# Tuning an antibody against NA from Lawsonia intracellularis

The target, NA from Lawsonia intracellularis: MSSQYFQQIMEDFFKELGIESYKQPELTYVLTAQDFGEIIIAEQPTQWVTLLAQIGEKPFDSSILWYQDILIENSLLDKATPKPSLGLIGKTLIQNAQLPLEYLTLQLLKQWIEFFLKIAVENQKRFIVNWKENV

The starting antibody Fv: VH: QVQLVQSGAEVKKPGASVKVSCKASGYTFTSYYMNWVRQAPGQGLEWMGNIDPYSGTINYNEKFKNRVTMTRDTSTSTVYMELSSLRSEDTAVYYCARKKNNGLAYWGQGTLVTVSS VL: DIVMTQSPDSLAVSLGERATINCKSSQSLYISLINSNSLTWYQQKPGQPPKLLIYWASKRASGVPDRFSGSGSGTDFTLTISSLQAEDVAVYYCQNSRSSNQTFGGGTKVEIK

Co-folded model of the target and the binder:
């Protein structure tokens, strides 16, 4: 059961955007961005807020190097800014990030989703749309 | 297939109330807001408000805030709009409608409410 | 409240010719987070509910012919019917579709000249 605080922040978020909130039965909110697709926003686990997005399906002719590059990206060793994590469910590349609910304000949520979307679009281009095998 | 089926036409006297129902099928009822839009004969469209069937939260058009009540019954996937203190200018077709991609993509068939003395 | 002003109120166009309908909002409808304008167009024929034509200012709804296009951003929007057909005779409405305070334009009646 989602906390009342999470529900209030999410309803305030959609109201400020001017968009009717769309939610799945377990109070899992969905935001759709036309440049990308759906972002799932949920309190899961309790007291944590998770952002989740499907980046895309593994390219048909990609090799083990595709998996390697995803793991390298998750290492964050070459990055100045922390980024959302990448993962897999079957052949689907997933992006996720989490914050404790107690830190979440409406302003932080807006900034966090904006950054999450930016990274999601970049990952979609790099790993799905424009994937090039390194030899 | 999304369907919105509304209750039948109503004839009311000034000062009375009317309650229009909208039964939804073909989608998860609690996932989407339901909107109410009215249209007086020969006139344009007027948004009355919406309701979130999950929480019961309502956004009202300020014009109707003191006279309109919106409710839902999740067990029957039905929303209700009740307009009180009816006046002759409330004669209109009342529609329920649901959004897809921020546009009202699914409309009920409309319910004519006639207010006459 | 965001006021939606449509022009013209009515329009007579010959078959196969271009019809242009303008819609202006009193405030910007742009939503920067999702890079989208909350502006929607509907077609309504007598005795029928409105039909969704264009959402997010420029995206055609399912089943809407290619001759319908929407454009514009911020406060100024346009619906264009590139080659008017007989079945396009209707009243067209723009809408500020922001969820908490939605408003419609006054409508534009399109007729065949």
């Amino acid at each position: 059961m989602s906390s009342q605080y999470f529900q209030q922040i999410m309803e305030d978020f959609f109201k400020e955007l001017g968009i009717e909130s769309y939610k799945q039965p377990e109070l899992t909110y969905v935001l759709t961005a036309q440049d990308f697709g759906e972002i799932i926003i949920a309190e899961q686990p309790t007291q944590w807020v998770t952002l989740l997005a499907q980046i895309g399906e593994k390219p048909f002719d990609s090799s083990i190097l595709w998996y390697q590059d995803i793991l390298i990206e998750n290492s964050l060793l070459d990055k100045a800014t922390p980024k959302p994590s990448l993962g897999l469910i079957g052949k689907t590349l997933i992006q996720n990030a989490q914050l404790p609910l107690e830190y979440l304000t409406l302003q932080l949520l807006k900034q966090w989703i904006e950054f999450f979307l930016k990274i999601a679009v970049e990952n979609q281009k790099r790993f799905i749309v424009n994937w090039k095998e390194n030899v | 297939q999304v369907q919105l089926v509304q209750s039948g036409a109503e004839v009311k006297k000034p000062g009375a109330s009317v309650k229009v129902s909208c039964k939804a099928s073909g989608y998860t009822f609690t996932s989407y807001y339901m909107n109410w839009v009215r249209q007086a004969p020969g006139q344009g469209l007027e948004w009355m408000g919406n309701i979130d069937p999950y929480s019961g939260t309502i956004n009202y058009n300020e014009k109707f805030k003191n006279r309109v009540t919106m409710t839902r019954d999740t067990s029957t996937s039905t929303v209700y709009m009740e307009l009180s203190s009816l006046r002759s200018e409330d004669t209109a077709v009342y529609y329920c409608a649901r959004k897809k991609n921020n546009g009202l993509a699914y409309w009920g068939q409309g319910t004519l409410v006639t207010v006459s003395s | 409240d965001i006021v939606m002003t449509q022009s013209p109120d009515s329009l007579a166009v010959s078959l196969g010719e271009r019809a242009t309908i303008n819609c202006k909002s009193s405030q910007s409808l742009y939503i920067s987070l999702i890079n989208s304008n909350s502006l929607t167009w509907y077609q309504q024929k007598p005795g029928q509910p409105p039909k969704l034509l264009i959402y997010w200012a420029s995206k055609r709804a399912s089943g809407v012919p290619d001759r319908f296009s929407g454009s514009g951003s911020g406060t100024d929007f346009t619906l264009t019917i590139s080659s008017l057909q007989a079945e396009d005779v209707a009243v067209y409405y723009c809408q500020n579709s922001r969820s908490s305070n939605q408003t419609f334009g006054g409508g534009t009646k399109v007729e065949i000249k």

The site centers on the target's loop from G18 to Y22, flanked by helical L17 and strand residue K23. The heavy chain meets E20, Y22 and K23, while the light chain covers L17 to E20, the stretch around Q34 and the helix bearing I113. Numbering is sequential along each chain.

Every structure and binding effect here is computed, so however plausible, none is a measurement. Each round modifies the incumbent, the best design so far.

## 1. Light K59L

Light K59, in CDR-L2, rests against the target's Q34. Replacing it with leucine is computed to be strongly unfavorable, and the starting design stays.

Leucine still touches Q34, but light S99 loses its hold on target G18 to E20. A greasy side chain may suit this polar neighbor poorly, though that hardly explains the distant loss.

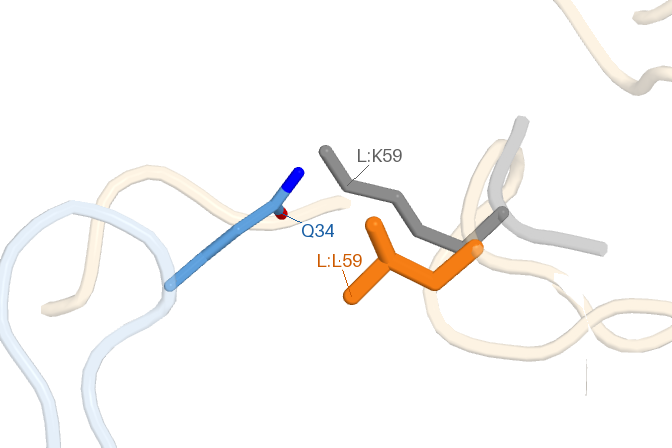
Light K59L beside target Q34, with the old side chain gray, the new one orange and target residues blue. Only one of the repeated predictions is pictured each time, with dashes for its possible hydrogen bonds; only those that persist from model to model count as bonds in the text.

## 2. Heavy Y33W, light S38V and light S99L

Heavy Y33 hydrogen-bonds to target E11 and lies against E20. Light S38 grazes G18, while light S99, in CDR-L3, makes a backbone hydrogen bond to G18 and touches I19 and E20. Computed binding goes up, and all three replacements enter the incumbent.

The tryptophan keeps E20 and trades the E11 bond for one to S21. The valine only brushes I19. The leucine preserves serine's contacts and also reaches K15. Fuller coverage of the loop may help, but the credit cannot be divided.

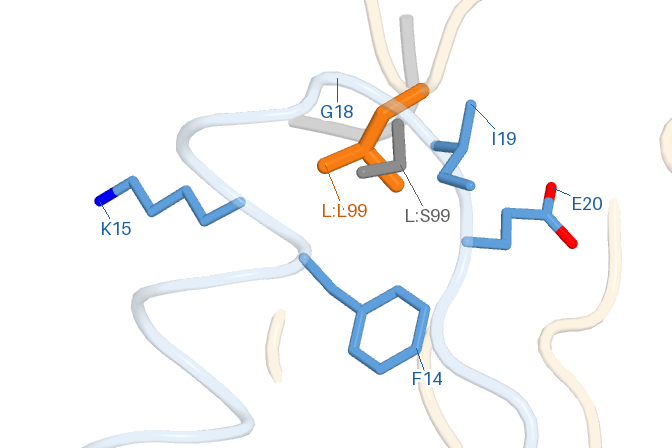
Light S99L with target F14, K15, G18, I19 and E20.

## 3. Heavy Y32V, light S32A and light S36R

Heavy Y32 packs against target Y22 and hydrogen-bonds to it. In CDR-L1, light S32 skims E114, and light S36 sits against Q34, bonding to its backbone. This variant ranks far lower and is dropped.

Valine and arginine keep their neighbors but lose the hydrogen bonds, and alanine makes no lasting contact. Light N37 also loses its backbone bond to Q34. Disruption around Q34 is one plausible cause among several.

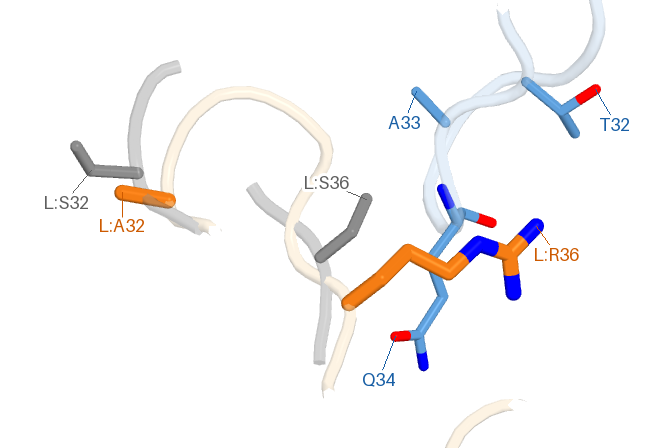
Light S36R and S32A near target T32, A33 and Q34.

## 4. Light L33R

Light L33 nestles among target F13, L17, K110 and I113. With arginine there, the antibody is much less likely to bind, by the model, so leucine stays.

The variant has no reliable placement on the target. A long, positive side chain probably fits badly in a largely hydrophobic patch bordered by positive K110.

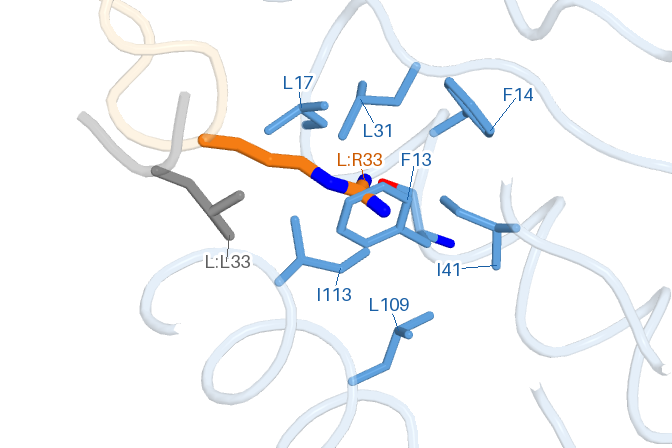
Light L33R laid onto the incumbent's pose, among target residues including F13, L17 and I113.

## 5. Heavy Y32E and light I31A

Heavy Y32 contacts target Y22, and light I31 leans on L17. Together, the replacements are predicted to destabilize the complex severely, and neither is kept.

No trustworthy pose emerges, leaving no new contacts to inspect. Alanine may be too short to cover L17, and glutamate adds negative charge near an already acidic loop. Either could be responsible.

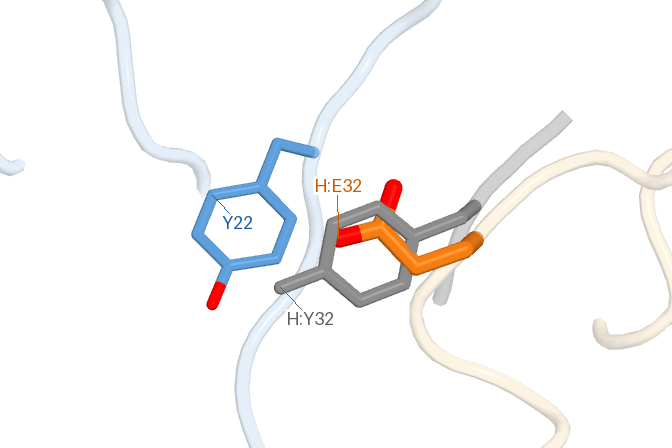
Heavy Y32E next to target Y22.

## 6. Heavy S31H

Heavy S31, in CDR-H1, touches target Y22 and hydrogen-bonds to the K23 backbone through both its own backbone and its side chain. Computed binding goes down sharply with histidine, and the incumbent holds.

The bond between backbones survives, but histidine leaves Y22 to lie along K23, Q24 and P25. Heavy N50 also loses its bond to E20. The ring may be too bulky for serine's place beside Y22.

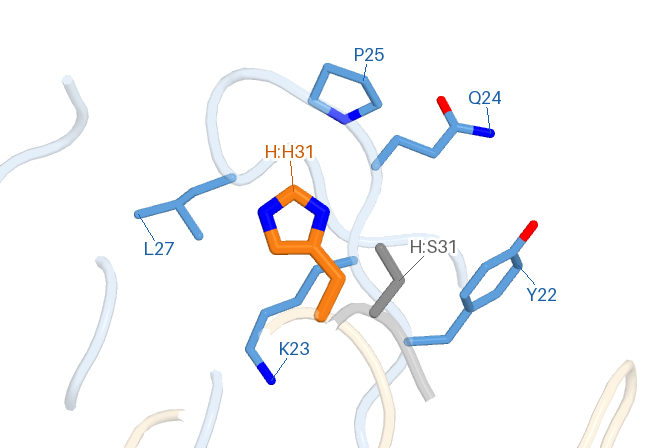
Heavy S31H alongside target Y22, K23, Q24, P25 and L27.

## 7. Heavy Y32F, heavy K99A and light L33K

Heavy Y32 bonds to target Y22, heavy K99 in CDR-H3 forms a salt bridge with E20, and light L33 occupies the patch by L17 and K110. The combination is computed to be highly unfavorable and is discarded.

The model cannot settle on a pose. Alanine cannot pair with E20, lysine repeats the positive charge of round 4, and phenylalanine lacks tyrosine's hydroxyl. The first two seem the likelier culprits, though none is isolated.

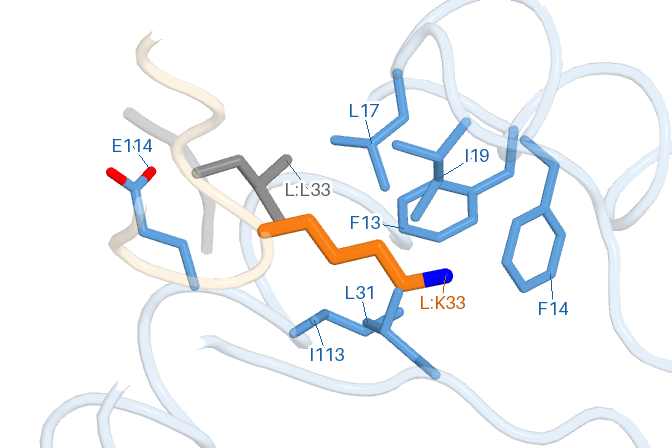
Light L33K superimposed on the incumbent's pose, near target residues including F13, L17 and I113.

## 8. Heavy Y32R

This time heavy Y32, with its packing and hydrogen bond to target Y22, changes alone. Arginine ranks higher and is carried forward.

It still lies against Y22, but without the hydrogen bond. Heavy S31 loses its side-chain bond to K23, and heavy N50 its bond to E20, so the contacts do not explain the gain. Arginine's positive charge might favor the aromatic ring or the acidic surroundings.

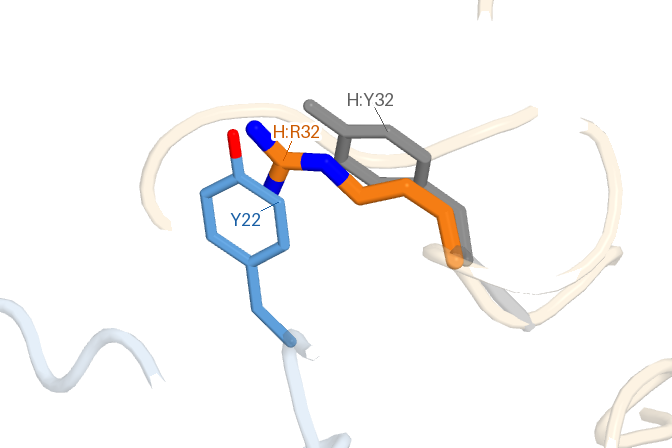
Heavy Y32R beside target Y22.

## 9. Light Y30L and light L33E

Light Y30 has no persistent contact with the target, while light L33 touches F13, L17, K110 and I113. The pair is predicted to stabilize the complex, giving a new incumbent.

Light L30 also stays clear of the target. Light E33 gives up F13 and I113 but keeps L17 and forms a salt bridge with K110. Charge pairing would fit the poor showing of arginine and lysine here, although Y30L may contribute indirectly.

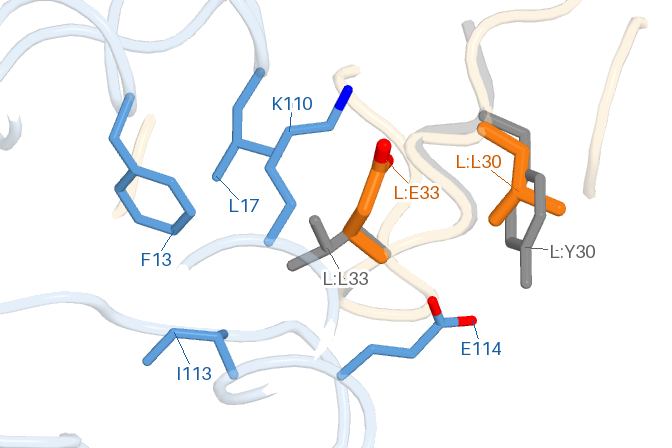
Light L33E and Y30L, with target F13, L17, K110, I113 and E114.

## 10. Light S36N

Light S36 touches target Q34 and bonds to its backbone. Asparagine makes the design less likely to bind, by the model, and serine is retained.

Asparagine keeps those contacts, adds a bond to the T32 backbone and touches A33. However, light N37 and S58 lose hydrogen bonds to Q34, and light W56 leaves A33. The larger side chain seems to gain at its neighbors' expense.

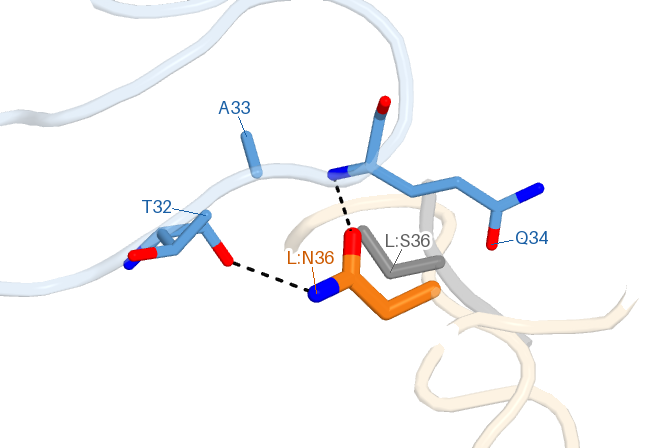
Light S36N with target T32, A33 and Q34.

## 11. Light I31L, S36N and R98K

Light I31 rests on target L17, light S36 bonds to the Q34 backbone, and light R98 just reaches G18. Computed binding goes down steeply, leaving the incumbent in place.

Leucine touches L17 and I19, asparagine bonds to T32 instead of Q34, and lysine remains marginal. Heavy S31, W33 and N35 lose hydrogen bonds to K23, S21 and E20, respectively. Despite some new contacts, this suggests a less favorable seating of the whole antibody.

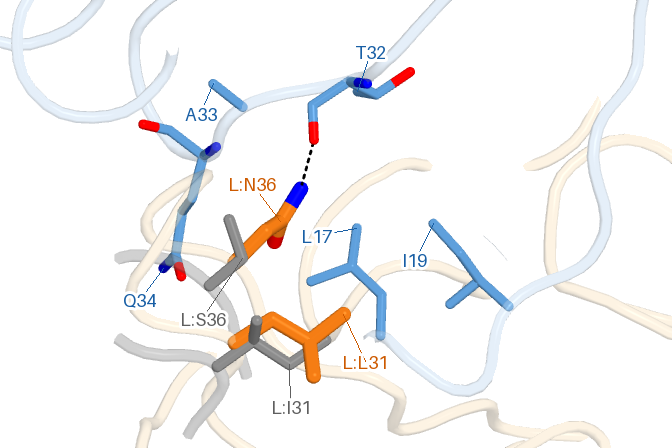
Light S36N and I31L near target L17, I19, T32, A33 and Q34.

## 12. Light I31L and S36N

Light I31, on target L17, and light S36, on Q34, now change without R98K. The result ranks far below the incumbent and is set aside.

Leucine keeps L17, and asparagine bonds to the T32 and Q34 backbones, while light W56 loses its backbone bond to Q34. The drop exceeds that for S36N alone, implicating I31L in this combination. Isoleucine's branching may matter, though its contacts do not show why.

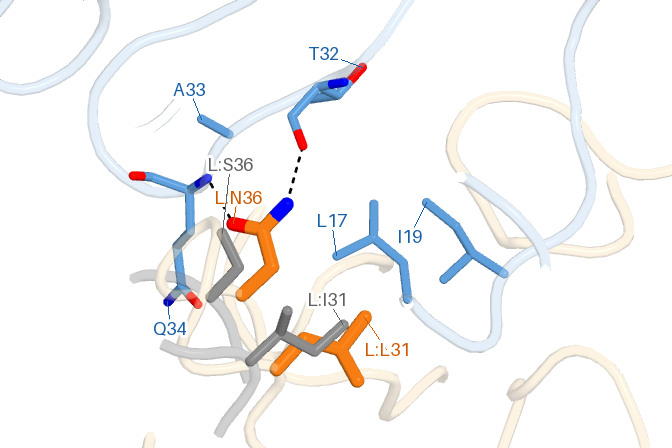
Light I31L and S36N, shown with target L17, I19 and T32 to Q34.

## 13. Heavy S31A, heavy N101Y and light N37D

Heavy S31 touches target Y22 and pairs backbones with K23. Heavy N101 grazes T32, and light N37 bonds to Q34 through backbone and side chain. The set is computed to be unfavorable and is not adopted.

Tyrosine settles against T32, but alanine loses Y22, and aspartate retains only the backbone bond to Q34. Those losses may outweigh the added packing.

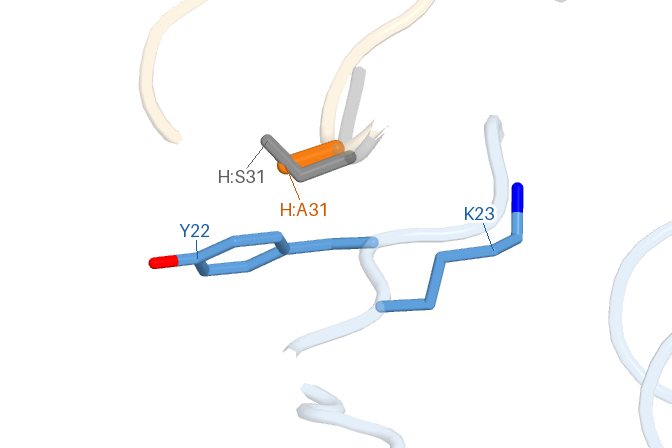
Heavy S31A beside target Y22 and K23.

## 14. Light E33M and L99S

Light E33 touches target L17 and pairs with K110, while light L99 spans K15 and G18 to E20. Computed binding is essentially unchanged, so the incumbent remains.

Methionine exchanges the salt bridge for broader packing, adding F13 and E114. Serine loses K15 but adds hydrogen bonds to the G18 and I19 backbones. Either both positions tolerate alternatives, or the effects cancel.

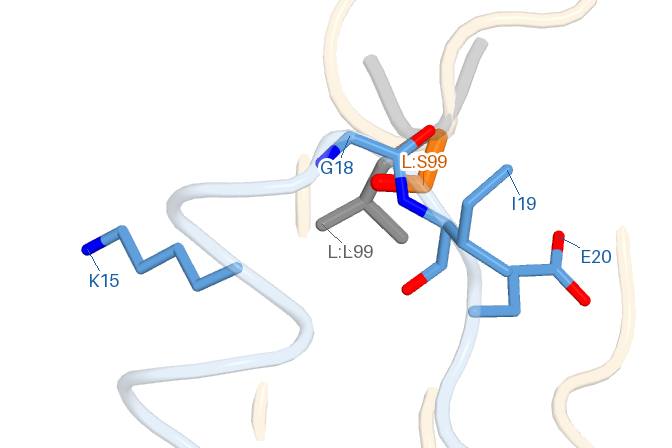
Light L99S with target K15, G18, I19 and E20.

## What this target wants

The best design comes from round 9 and ranks far above the start, with a confidently predicted interface. It carries heavy Y32R and Y33W, plus light Y30L, L33E, S38V and S99L.

Its sequence: VH: QVQLVQSGAEVKKPGASVKVSCKASGYTFTSRWMNWVRQAPGQGLEWMGNIDPYSGTINYNEKFKNRVTMTRDTSTSTVYMELSSLRSEDTAVYYCARKKNNGLAYWGQGTLVTVSS VL: DIVMTQSPDSLAVSLGERATINCKSSQSLLISEINSNVLTWYQQKPGQPPKLLIYWASKRASGVPDRFSGSGSGTDFTLTISSLQAEDVAVYYCQNSRLSNQTFGGGTKVEIK

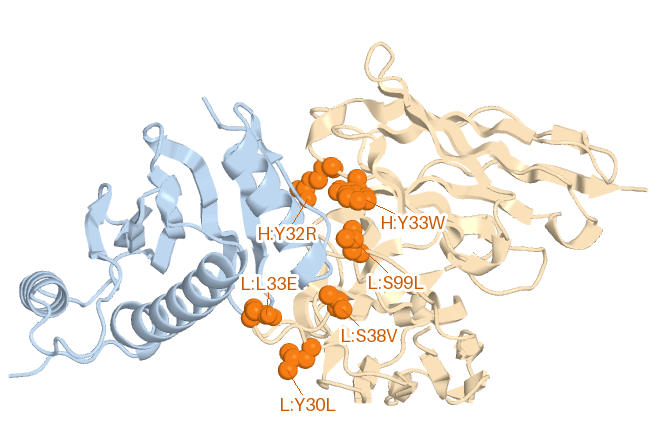
The final complex, with the target pale blue, the antibody pale orange and side chains that differ from the start as orange spheres.

On the heavy chain, the predictions favor small S31 and positive R32 against target Y22. Target E20 is held by heavy W33, N35 and K99, and K23 pairs with heavy D52, though none of these was tested alone.

On the light chain, they favor I31 against target L17, and glutamate or possibly methionine at position 33, beside K110. Position 99 keeps its backbone bond to G18 as either leucine or serine. Around target Q34, they favor compact S36, supported by light N37, W56 and S58.

The predictions argue against positive charge at light 33, leucine at light 59, and added bulk at heavy 31 or light 36, where new contacts come at the cost of established ones.